Q: Let's start with the two molecules. The target is a zinc ribbon domain-containing protein from Eubacteriales, possibly one domain of a longer protein: MFNRARLLRTADGNQISSGNRYSSKYLLSNLLVCGDCGGGFRRRTERGKIVWRCGTRMEKGKTECKNSPTLNDQYVRDMLGKVVCNGEYDENVVKVRVKRIDVYDKQLIICYAEKERYQICELE
The binder is a nanobody, and this is its starting sequence: QVQLVESGGGSVQPGESLRLSCQASGRNADLHRTAWYRQAPGKQRELVARIFRDGRTTYGDSAWGRFTISRDNTRNTVYLQMTSLNVEDTAVYYCNGLAEPESGRGPYEKYWGRGTQVTVSS

Predicted complex (target, then binder):
């Protein structure tokens, strides 16, 4: 595997963000994947709300990632609560059960760690 | 590590057809998704077509109705059948693949082929 590195042997000069590319404190950073281009999603604060946007779309534009939606963080958490946790969002349950969430323009596909099991959730 | 090799490009006249092939090989060559992109001189690279492991397909705006993407799972080969070609279809066509990471979790690994030239000229 790769663009993930174990950089534990080298301290980051003075800031954590420079040394650990995949050491994210947000579970969804490790789960949300753009179905269009295969890239990861980045967490952003926009107009006081937390949203997720495809990194490829932000850096390379529409020609490399045409149909990537912007996802509201709370909306995604509420949906995962209902669908994966049978109630309120529980990060430990999601972390154990979900291996990836493929994001498309009008739907999410929740891919479970359980072999070949998935669930389609409509957006909006 | 996956290797993608395109073939089938060439020169044709307007109205003619070509079939491009993308063969995947190497570890984990059973890709989650394979796509064709193209880049014409002076233009940005654009999506032409996609096919997912489950067989679902989607098409870019320039290809809709004239091109068909398909897959032969026994040969790990994806095809792009192009019909009614015109001069605007002249481009280098690239195969792109998304593979499961070795860990089985998180973002896909992306692979690109070297491309195959398609030239449509009268």
């Amino acid at each position: 595997m790769f663009n993930r590195a174990r950089l534990l042997r080298t301290a980051d000069g003075n800031q954590i963000s420079s040394g650990n590319r995949y050491s994210s404190k947000y579970l969804l950073s490790n789960l949300l994947v753009c179905g269009d281009c295969g890239g990861g999603f980045r967490r952003r604060t926009e107009r006081g709300k937390i949203v997720w946007r495809c990194g490829t779309r932000m850096e390379k534009g529409k020609t490399e990632c045409k149909n990537s939606p912007t996802l509201n963080d709370q909306y995604v958490r509420d949906m995962l609560g209902k669908v994966v946790c049978n109630g309120e969002y529980d990060e430990n349950v999601v972390k154990v059960r979900v291996k990836r969430i493929d994001v498309y323009d009008k739907q999410l596909i929740i891919c479970y760690a359980e072999k070949e099991r998935y669930q389609i959730c409509e957006l909006e | 590590q996956v290797q993608l090799v395109e073939s089938g490009g060439g020169s044709v006249q307007p109205g003619e057809s070509l079939r491009l092939s993308c063969q995947a090989s190497g570890r984990n060559a059973d890709l989650h998704r394979t796509a064709w992109y193209r880049q014409a001189p002076g233009k940005q690279r654009e999506l032409v077509a996609r096919i997912f492991r489950d067989g679902r397909t989607t098409y870019g705006d320039s290809a809709w109705g004239r091109f068909t993407i398909s897959r032969d799972n026994t040969r790990n080969t994806v095809y792009l059948q192009m019909t009614s070609l015109n001069v605007e279809d002249t481009a280098v066509y690239y195969c792109n693949g998304l593979a499961e990471p070795e860990s089985g979790r998180g973002p896909y690994e992306k692979y690109w082929g070297r491309g195959t030239q398609v030239t449509v000229s009268s």
How does the starting design sit?

A: Numbering simply runs along each chain as shown. Every structure here is a model, and whether an edit strengthens, weakens or preserves binding is likewise computed, not measured. In the starting model, CDR3 lies along the target's 95-102 stretch: R105 packs on K99 and H-bonds to the backbone of K95 and V98, the backbone of G106 pairs with K99, Y108 reaches R100 and D102, and E100 forms a salt bridge with R100. L98 and K110 pack on the target's G38. In CDR2, R50 pairs with the target's D36 and F52 packs on Y104. Framework residues R45 and D61 form salt bridges with E64 and K66. This design is the first reference.

Q: Round 1 makes three edits: R50->L and T58->D in CDR2, and E100->F in CDR3. What happens?

A: The design is predicted to improve binding, so all three edits carry forward. L50 still packs on the target's D36 but loses the salt bridge. D58 replaces a threonine that had no steady contact; it H-bonds to N67, though it sits near D36, which has the same charge. F100 gives up the salt bridge with R100 and only grazes it. Elsewhere, the binder's Y37 now packs on E64. The new contacts may outweigh the two lost charge pairs, but the edits came together, so none can claim the credit.

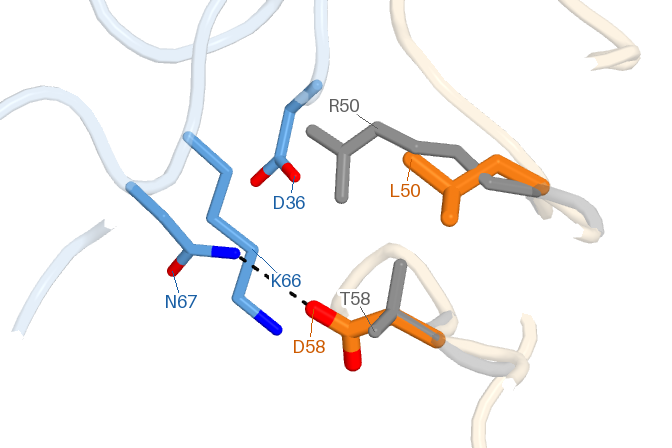
Edits R50->L and T58->D near the target's D36, K66 and N67, with the old side chains gray, the new ones orange and the target's residues blue. The close-ups each come from a single predicted structure, whose polar contacts are dashed; the description keeps to bonds found in a majority of the models.

Q: Round 2 tries D30->N in CDR1, L50->R in CDR2 and K110->N in CDR3. How does that compare with the reference?

A: The modelled interaction gets much weaker, and the reference stays. Before the edits, D30 has no steady contact, L50 packs on D36 and K110 packs on G38. Afterwards the model cannot place the binder reliably, so no new contacts can be read. R50 restores a charge that could pair with D36, while N110 removes one near G38; the loss of that longer, charged side chain may matter, but the three effects cannot be separated.

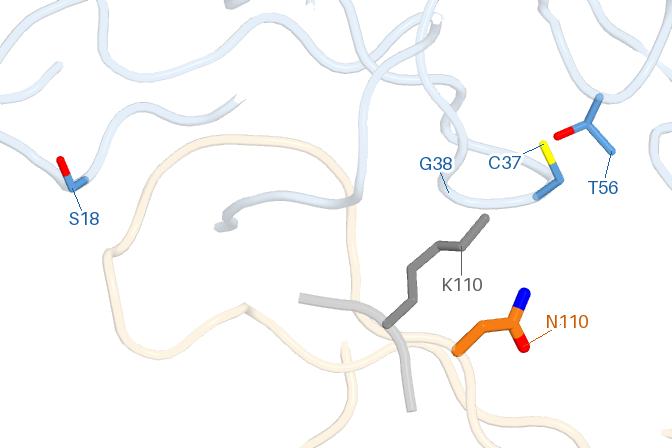
Edit K110->N near the target's S18, C37, G38 and T56.

Q: Round 3 changes D58->E in CDR2 and K110->Y in CDR3. Does the reference hold?

A: It does: predicted affinity decreases sharply. In the reference, D58 H-bonds to N67 and K110 packs on G38. E58 keeps the negative charge on a longer side chain, whereas Y110 swaps a flexible, charged chain for an aromatic ring. Either change of size could disturb a close fit, but the variant has no dependable modelled position to show which one does.

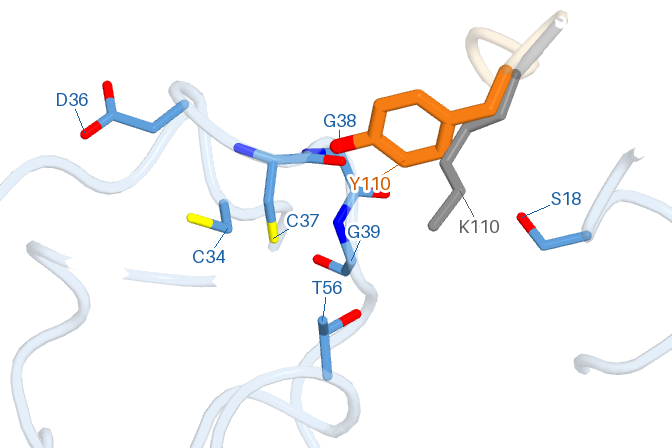
Edit K110->Y, laid onto the earlier design's pose, near the target's C37, G38, G39 and T56.

Q: Round 4 brings L50->P and F52->W in CDR2, with Y111->S in CDR3. What is the outcome?

A: This combination is predicted to impair binding severely, so none of it is kept. L50 packs on the target's D36, and F52 on G35, D36 and Y104; Y111 has no steady contact. Proline restricts the backbone and tryptophan is bulkier than phenylalanine, so CDR2 may no longer fit. That is only an inference, since the binder's placement is unresolved and the edits are not tested apart.

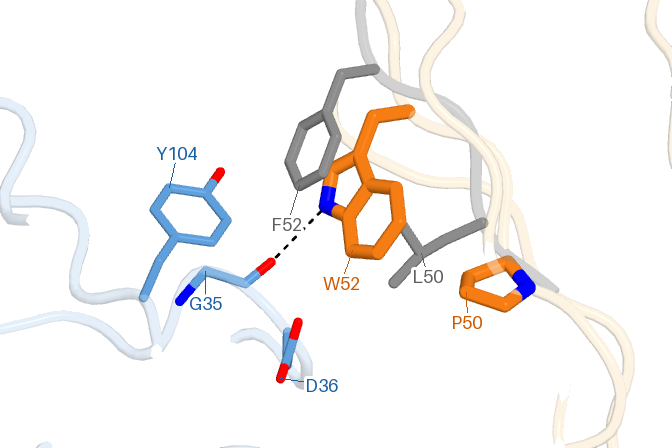
Edits L50->P and F52->W near the target's G35, D36 and Y104.

Q: Round 5 is a single edit, D54->E in CDR2. What does one extra carbon do?

A: Predicted affinity increases, and E54 joins the reference. The negative charge is kept and the side chain is slightly longer, but neither D54 nor E54 has a steady contact with the target. The contacts therefore do not explain the gain.

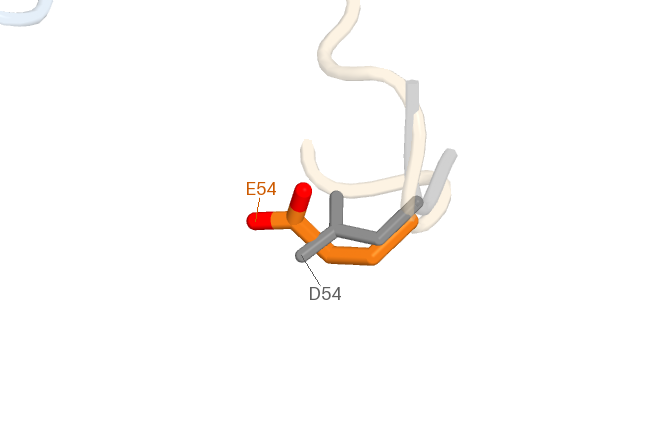
Edit D54->E, with no target residue close enough to be drawn.

Q: Round 6 pairs D30->N in CDR1 with F52->S in CDR2. What becomes of the reference?

A: It is replaced: the modelled interaction gets stronger, and N30 and S52 carry forward. Position 30 has no steady contact before or after. F52 packs on the target's G35, D36 and Y104, and S52 gives all of that up. The pose shifts, however, and R56 gains a salt bridge with D36 while the backbone of G106 H-bonds to R100. A smaller residue at 52 may make room for this arrangement, but the share owed to each edit is unknown. D30->N also appeared in round 2, so it need not have been the cause of that loss.

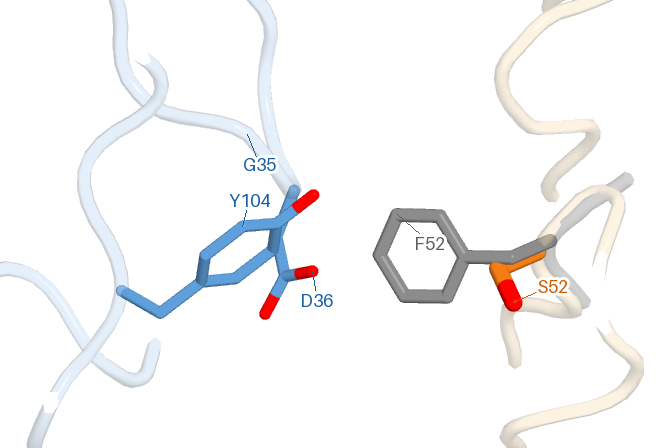
Edit F52->S near the target's G35, D36 and Y104.

Q: Round 7 works on CDR3 with F100->W and G104->E. How does it fare?

A: Worse: the pair is predicted to impair binding, and the reference keeps F100 and G104. The listed contacts hardly change. Both F100 and W100 pack on the target's R100, and residue 104 only brushes K99 and R100, as glycine or as glutamate. The pose does shift, perhaps because both new side chains are larger, but the contacts themselves do not account for the loss.

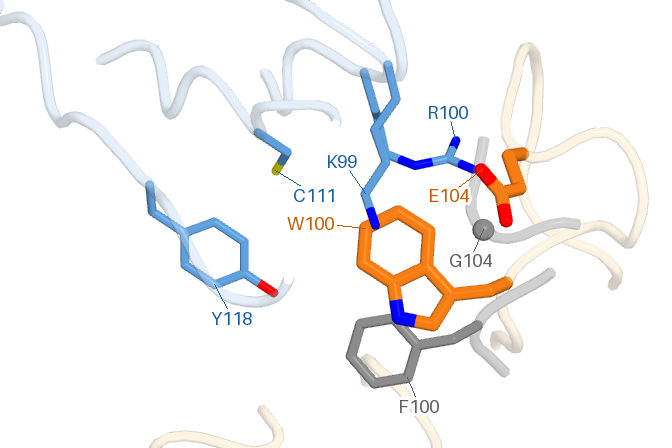
Edits F100->W and G104->E near the target's K99, R100, C111 and Y118.

Q: Round 8 combines D58->S in CDR2 with R105->P in CDR3. What follows?

A: A large drop in predicted affinity, so both edits are dropped. In the current reference, D58 forms a salt bridge with K66 and H-bonds to N67; S58 keeps only the H-bond. R105 packs on K99 and H-bonds to the backbone of K95 and V98, while P105 just grazes K99. D61 picks up a salt bridge with K66, but Y37 and R45 lose their packing on E64. Neither serine nor proline carries a charge, which may explain part of the loss, though not how it divides between the two positions.

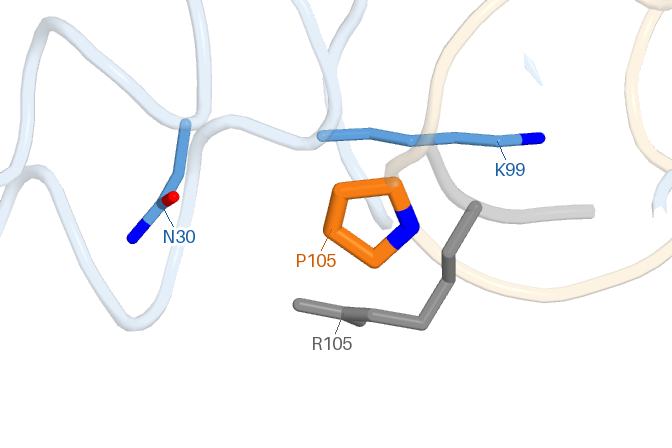
Edit R105->P, with the old binder laid onto the new pose, near the target's N30 and K99.

Q: Round 9 sets D58->W in CDR2 beside K110->Q in CDR3. Is the reference beaten?

A: No, the modelled interaction gets far weaker. D58 pairs with the target's K66 and H-bonds to N67, and tryptophan cannot replace that negative charge. Q110 stays polar but loses the positive charge of K110, which packs on G38. The lost charges are a plausible reason, but the model settles on no clear placement, and the edits remain entangled.

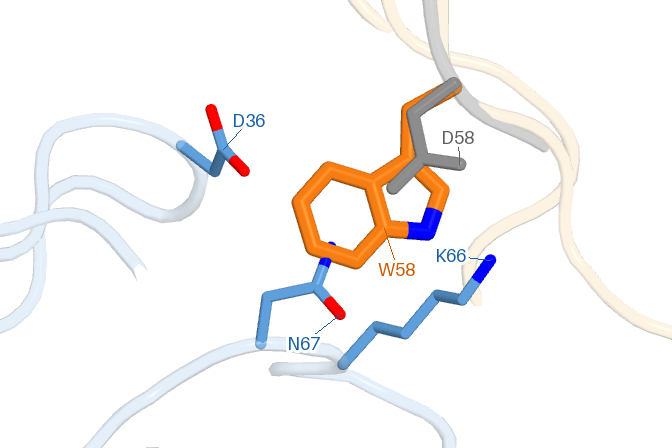
Edit D58->W, laid onto the earlier design's pose, near the target's D36, K66 and N67.

Q: Round 10 tests L50->R and D58->T in CDR2 with F100->E in CDR3. Do these residues, all present in the starting design, do better now?

A: They do much worse in the prediction, and the reference stands. R50 does form a salt bridge with the target's D36, and E100 forms one with R100. Yet R56 loses its own salt bridge with D36, T58 has no steady contact where D58 held K66 and N67, H32 loses its H-bond to the backbone of G35, and R45 no longer packs on E64. The new charge pairs apparently do not make up for what is lost, although no single edit can be blamed.

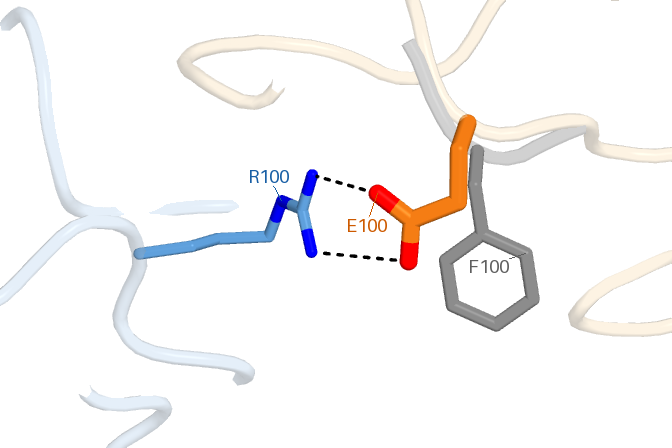
Edit F100->E near the target's R100.

Q: Round 11 changes R56->W in CDR2, plus R105->N and G106->Y in CDR3. What is the result?

A: Binding is predicted to suffer badly, so nothing is adopted. R56 has a salt bridge with D36, R105 holds K95, V98 and K99, and the backbone of G106 H-bonds to K99 and R100. The edits remove two positive charges and put a large ring where glycine had no side chain. Any of these could hurt, and without a trustworthy pose the model does not say which.

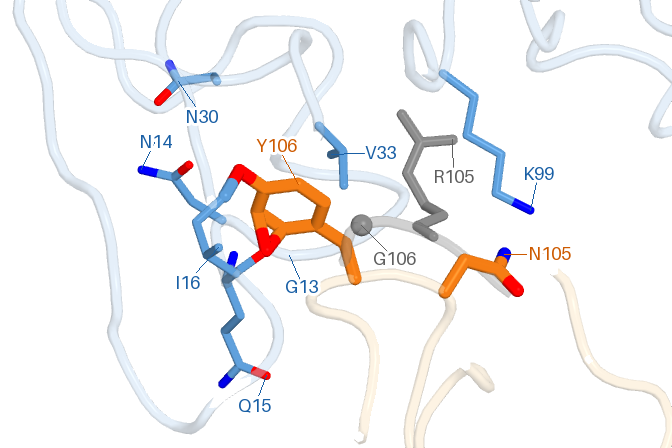
Edits R105->N and G106->Y near the target's N30, V33 and K99.

Q: Round 12 places tyrosines at two CDR3 glycines, G104->Y and G106->Y. Does the loop accept them?

A: Apparently not: predicted affinity falls steeply, and both glycines stay. G104 barely meets the target's K99 and R100, whereas G106 pairs with K99 through its backbone and also H-bonds to R100. Added bulk may keep the loop from lying this close, but the pair does not show which glycine matters more, and the variant's pose is uncertain.

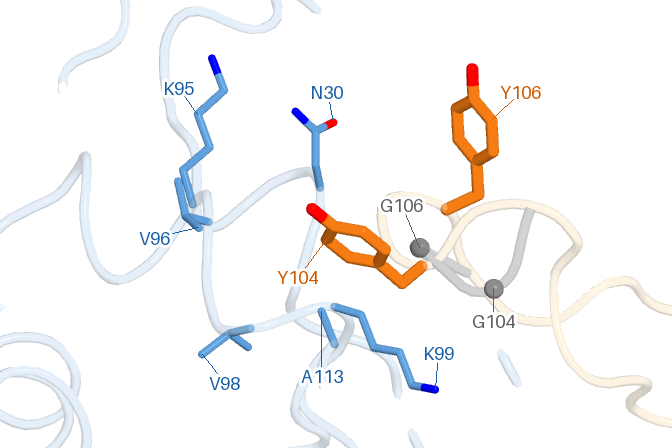
Edits G104->Y and G106->Y, laid onto the earlier design's pose, near the target's K95, V98 and K99.

Q: Round 13 takes R56->M in CDR2 and Y108->E in CDR3. How does it compare?

A: The variant is predicted to bind far less well, and the reference is unchanged. Methionine cannot form the salt bridge that R56 makes with D36. Y108 packs on V33, R100 and D102 and H-bonds to the last two; glutamate loses the ring and brings a negative charge near D102. Both changes look unfavorable on charge, but they are not separated, and the new contacts cannot be read.

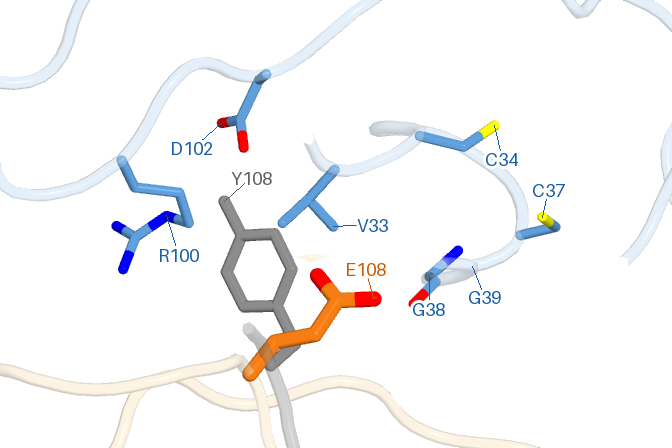
Edit Y108->E, laid onto the earlier design's pose, near the target's V33, R100 and D102.

Q: Round 14 uses three small polar or uncharged replacements: L50->Q in CDR2, with G106->T and Y108->S in CDR3. Where does that leave the design?

A: Well behind the reference, with a much weaker modelled interaction. L50 packs on D36, G106 makes backbone H-bonds to K99 and R100, and Y108 covers V33, R100 and D102. Serine is too small to replace the tyrosine ring, which may be one cause. The others cannot be excluded, as the model gives no reliable placement.

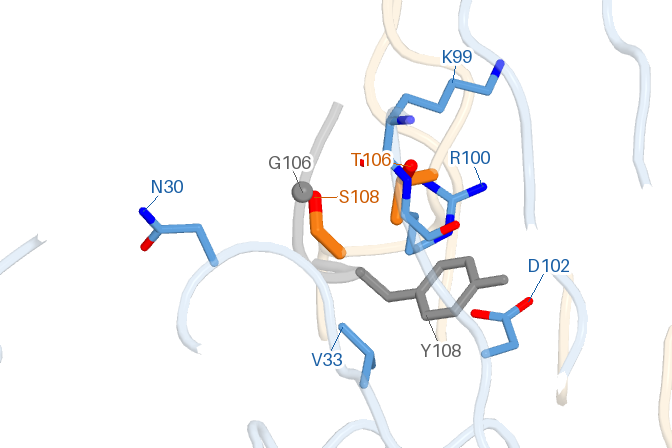
Edits G106->T and Y108->S, laid onto the earlier design's pose, near the target's V33, K99, R100 and D102.

Q: Round 15 returns to K110->N in CDR3, this time alone. What does it show?

A: Predicted affinity decreases, though less drastically than in round 2, so K110 stays. K110 packs on the target's G38; N110 only skims C37, and the pose shifts. Asparagine is shorter and uncharged, which probably costs it that packing. Here the loss belongs to this one edit.

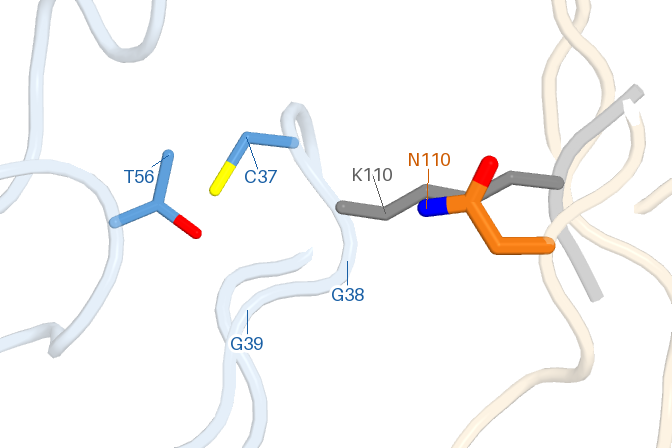
Edit K110->N near the target's C37, G38, G39 and T56.

Q: Round 16 makes two aromatic edits, H32->Y in CDR1 and Y108->F in CDR3. Are they tolerated?

A: Not in the prediction, which shows a severe loss of binding. H32 H-bonds to the target's Y104 and to the backbone of G35. Y108 H-bonds to R100 and D102, and phenylalanine keeps the ring but lacks the hydroxyl needed for those bonds. That may contribute, but H32->Y could be responsible as well, and the pose is left undefined.

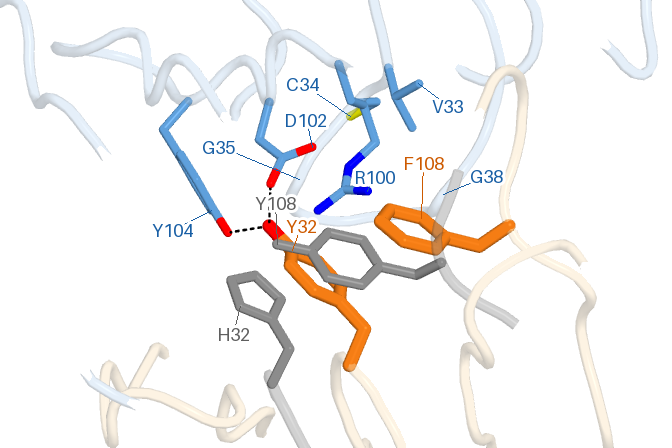
Edits H32->Y and Y108->F near the target's G35, R100, D102 and Y104.

Q: Round 17 makes one edit in CDR2, R56->L. What does it do?

A: It is predicted to impair binding heavily, and R56 is retained. The arginine's contact is its salt bridge with the target's D36, which uncharged leucine cannot make. Because the edit stands alone, the loss is its own; the lost charge pair is the likely reason, although the model offers no firm pose for the variant.

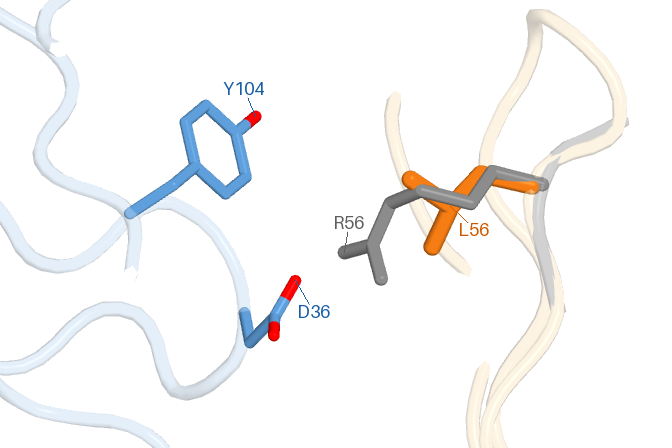
Edit R56->L, laid onto the earlier design's pose, near the target's D36 and Y104.

Q: Round 18 edits CDR1 twice, H32->Y and R33->M. What is the verdict?

A: The modelled interaction becomes far weaker, and the reference stands. H32 H-bonds to Y104 and to the backbone of G35, and R33 H-bonds to the backbone of D36. Methionine's side chain cannot replace that last bond, a likely cost, but the share due to H32->Y is unknown and the binder's position is unclear.

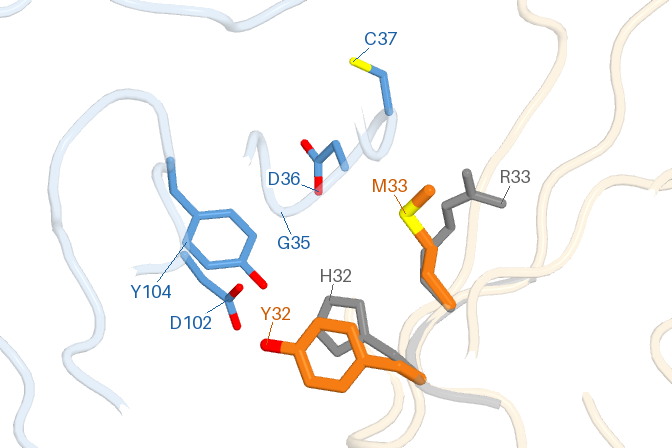
Edits H32->Y and R33->M, laid onto the earlier design's pose, near the target's G35, D36 and Y104.

Q: Which design ends up best?

A: The one from round 6, carrying R50->L, T58->D, E100->F, D54->E, D30->N and F52->S. It is predicted to bind far better than the starting design, with a confidently modelled interface. Its sequence is: QVQLVESGGGSVQPGESLRLSCQASGRNANLHRTAWYRQAPGKQRELVALISREGRTDYGDSAWGRFTISRDNTRNTVYLQMTSLNVEDTAVYYCNGLAFPESGRGPYEKYWGRGTQVTVSS

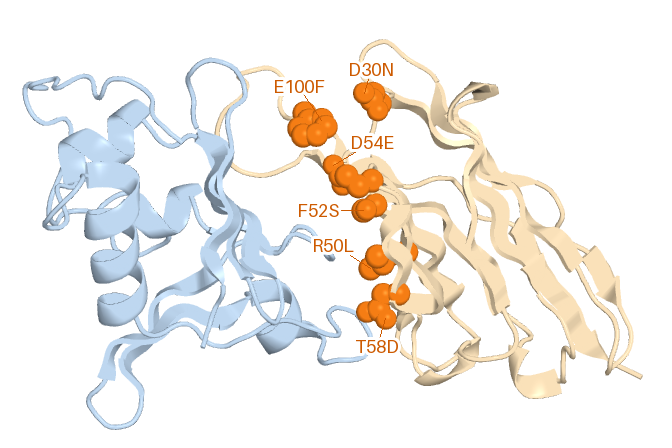
The whole final complex, with the target pale blue, the binder pale orange and the side chains that differ from the start shown as orange spheres.

Q: So what does this target want from a binder?

A: The predictions favor a positive charge facing the target's D36, and R56 is the clearest case: leucine there is costly on its own, and no variant with methionine or tryptophan does well. At 50, leucine is the residue in the best design, and variants with arginine, proline or glutamine all lose, though always alongside other edits.

At 58, the predictions favor aspartate, which meets K66 and N67; glutamate, serine, threonine and tryptophan appear only in losing combinations. At 110, keep lysine against G38: asparagine loses even alone, and tyrosine and glutamine fail in company.

Along the 95-102 stretch, the favored pattern is R105 on K99, glycine at 106 for close backbone pairing, and tyrosine at 108 for both packing and H-bonds. Bulk at 106, or loss of the ring or hydroxyl at 108, is best avoided, though those tests were all combined with other edits. The same caution applies to keeping H32 and R33 in CDR1. F100 packs on R100 in the best design, and neither tryptophan nor glutamate improves on it in combination.

More contact is not always better. Serine at 52 gives up the packing of phenylalanine within a better design, and D54->E helps without touching the target. Whether any of these designs really binds remains unknown.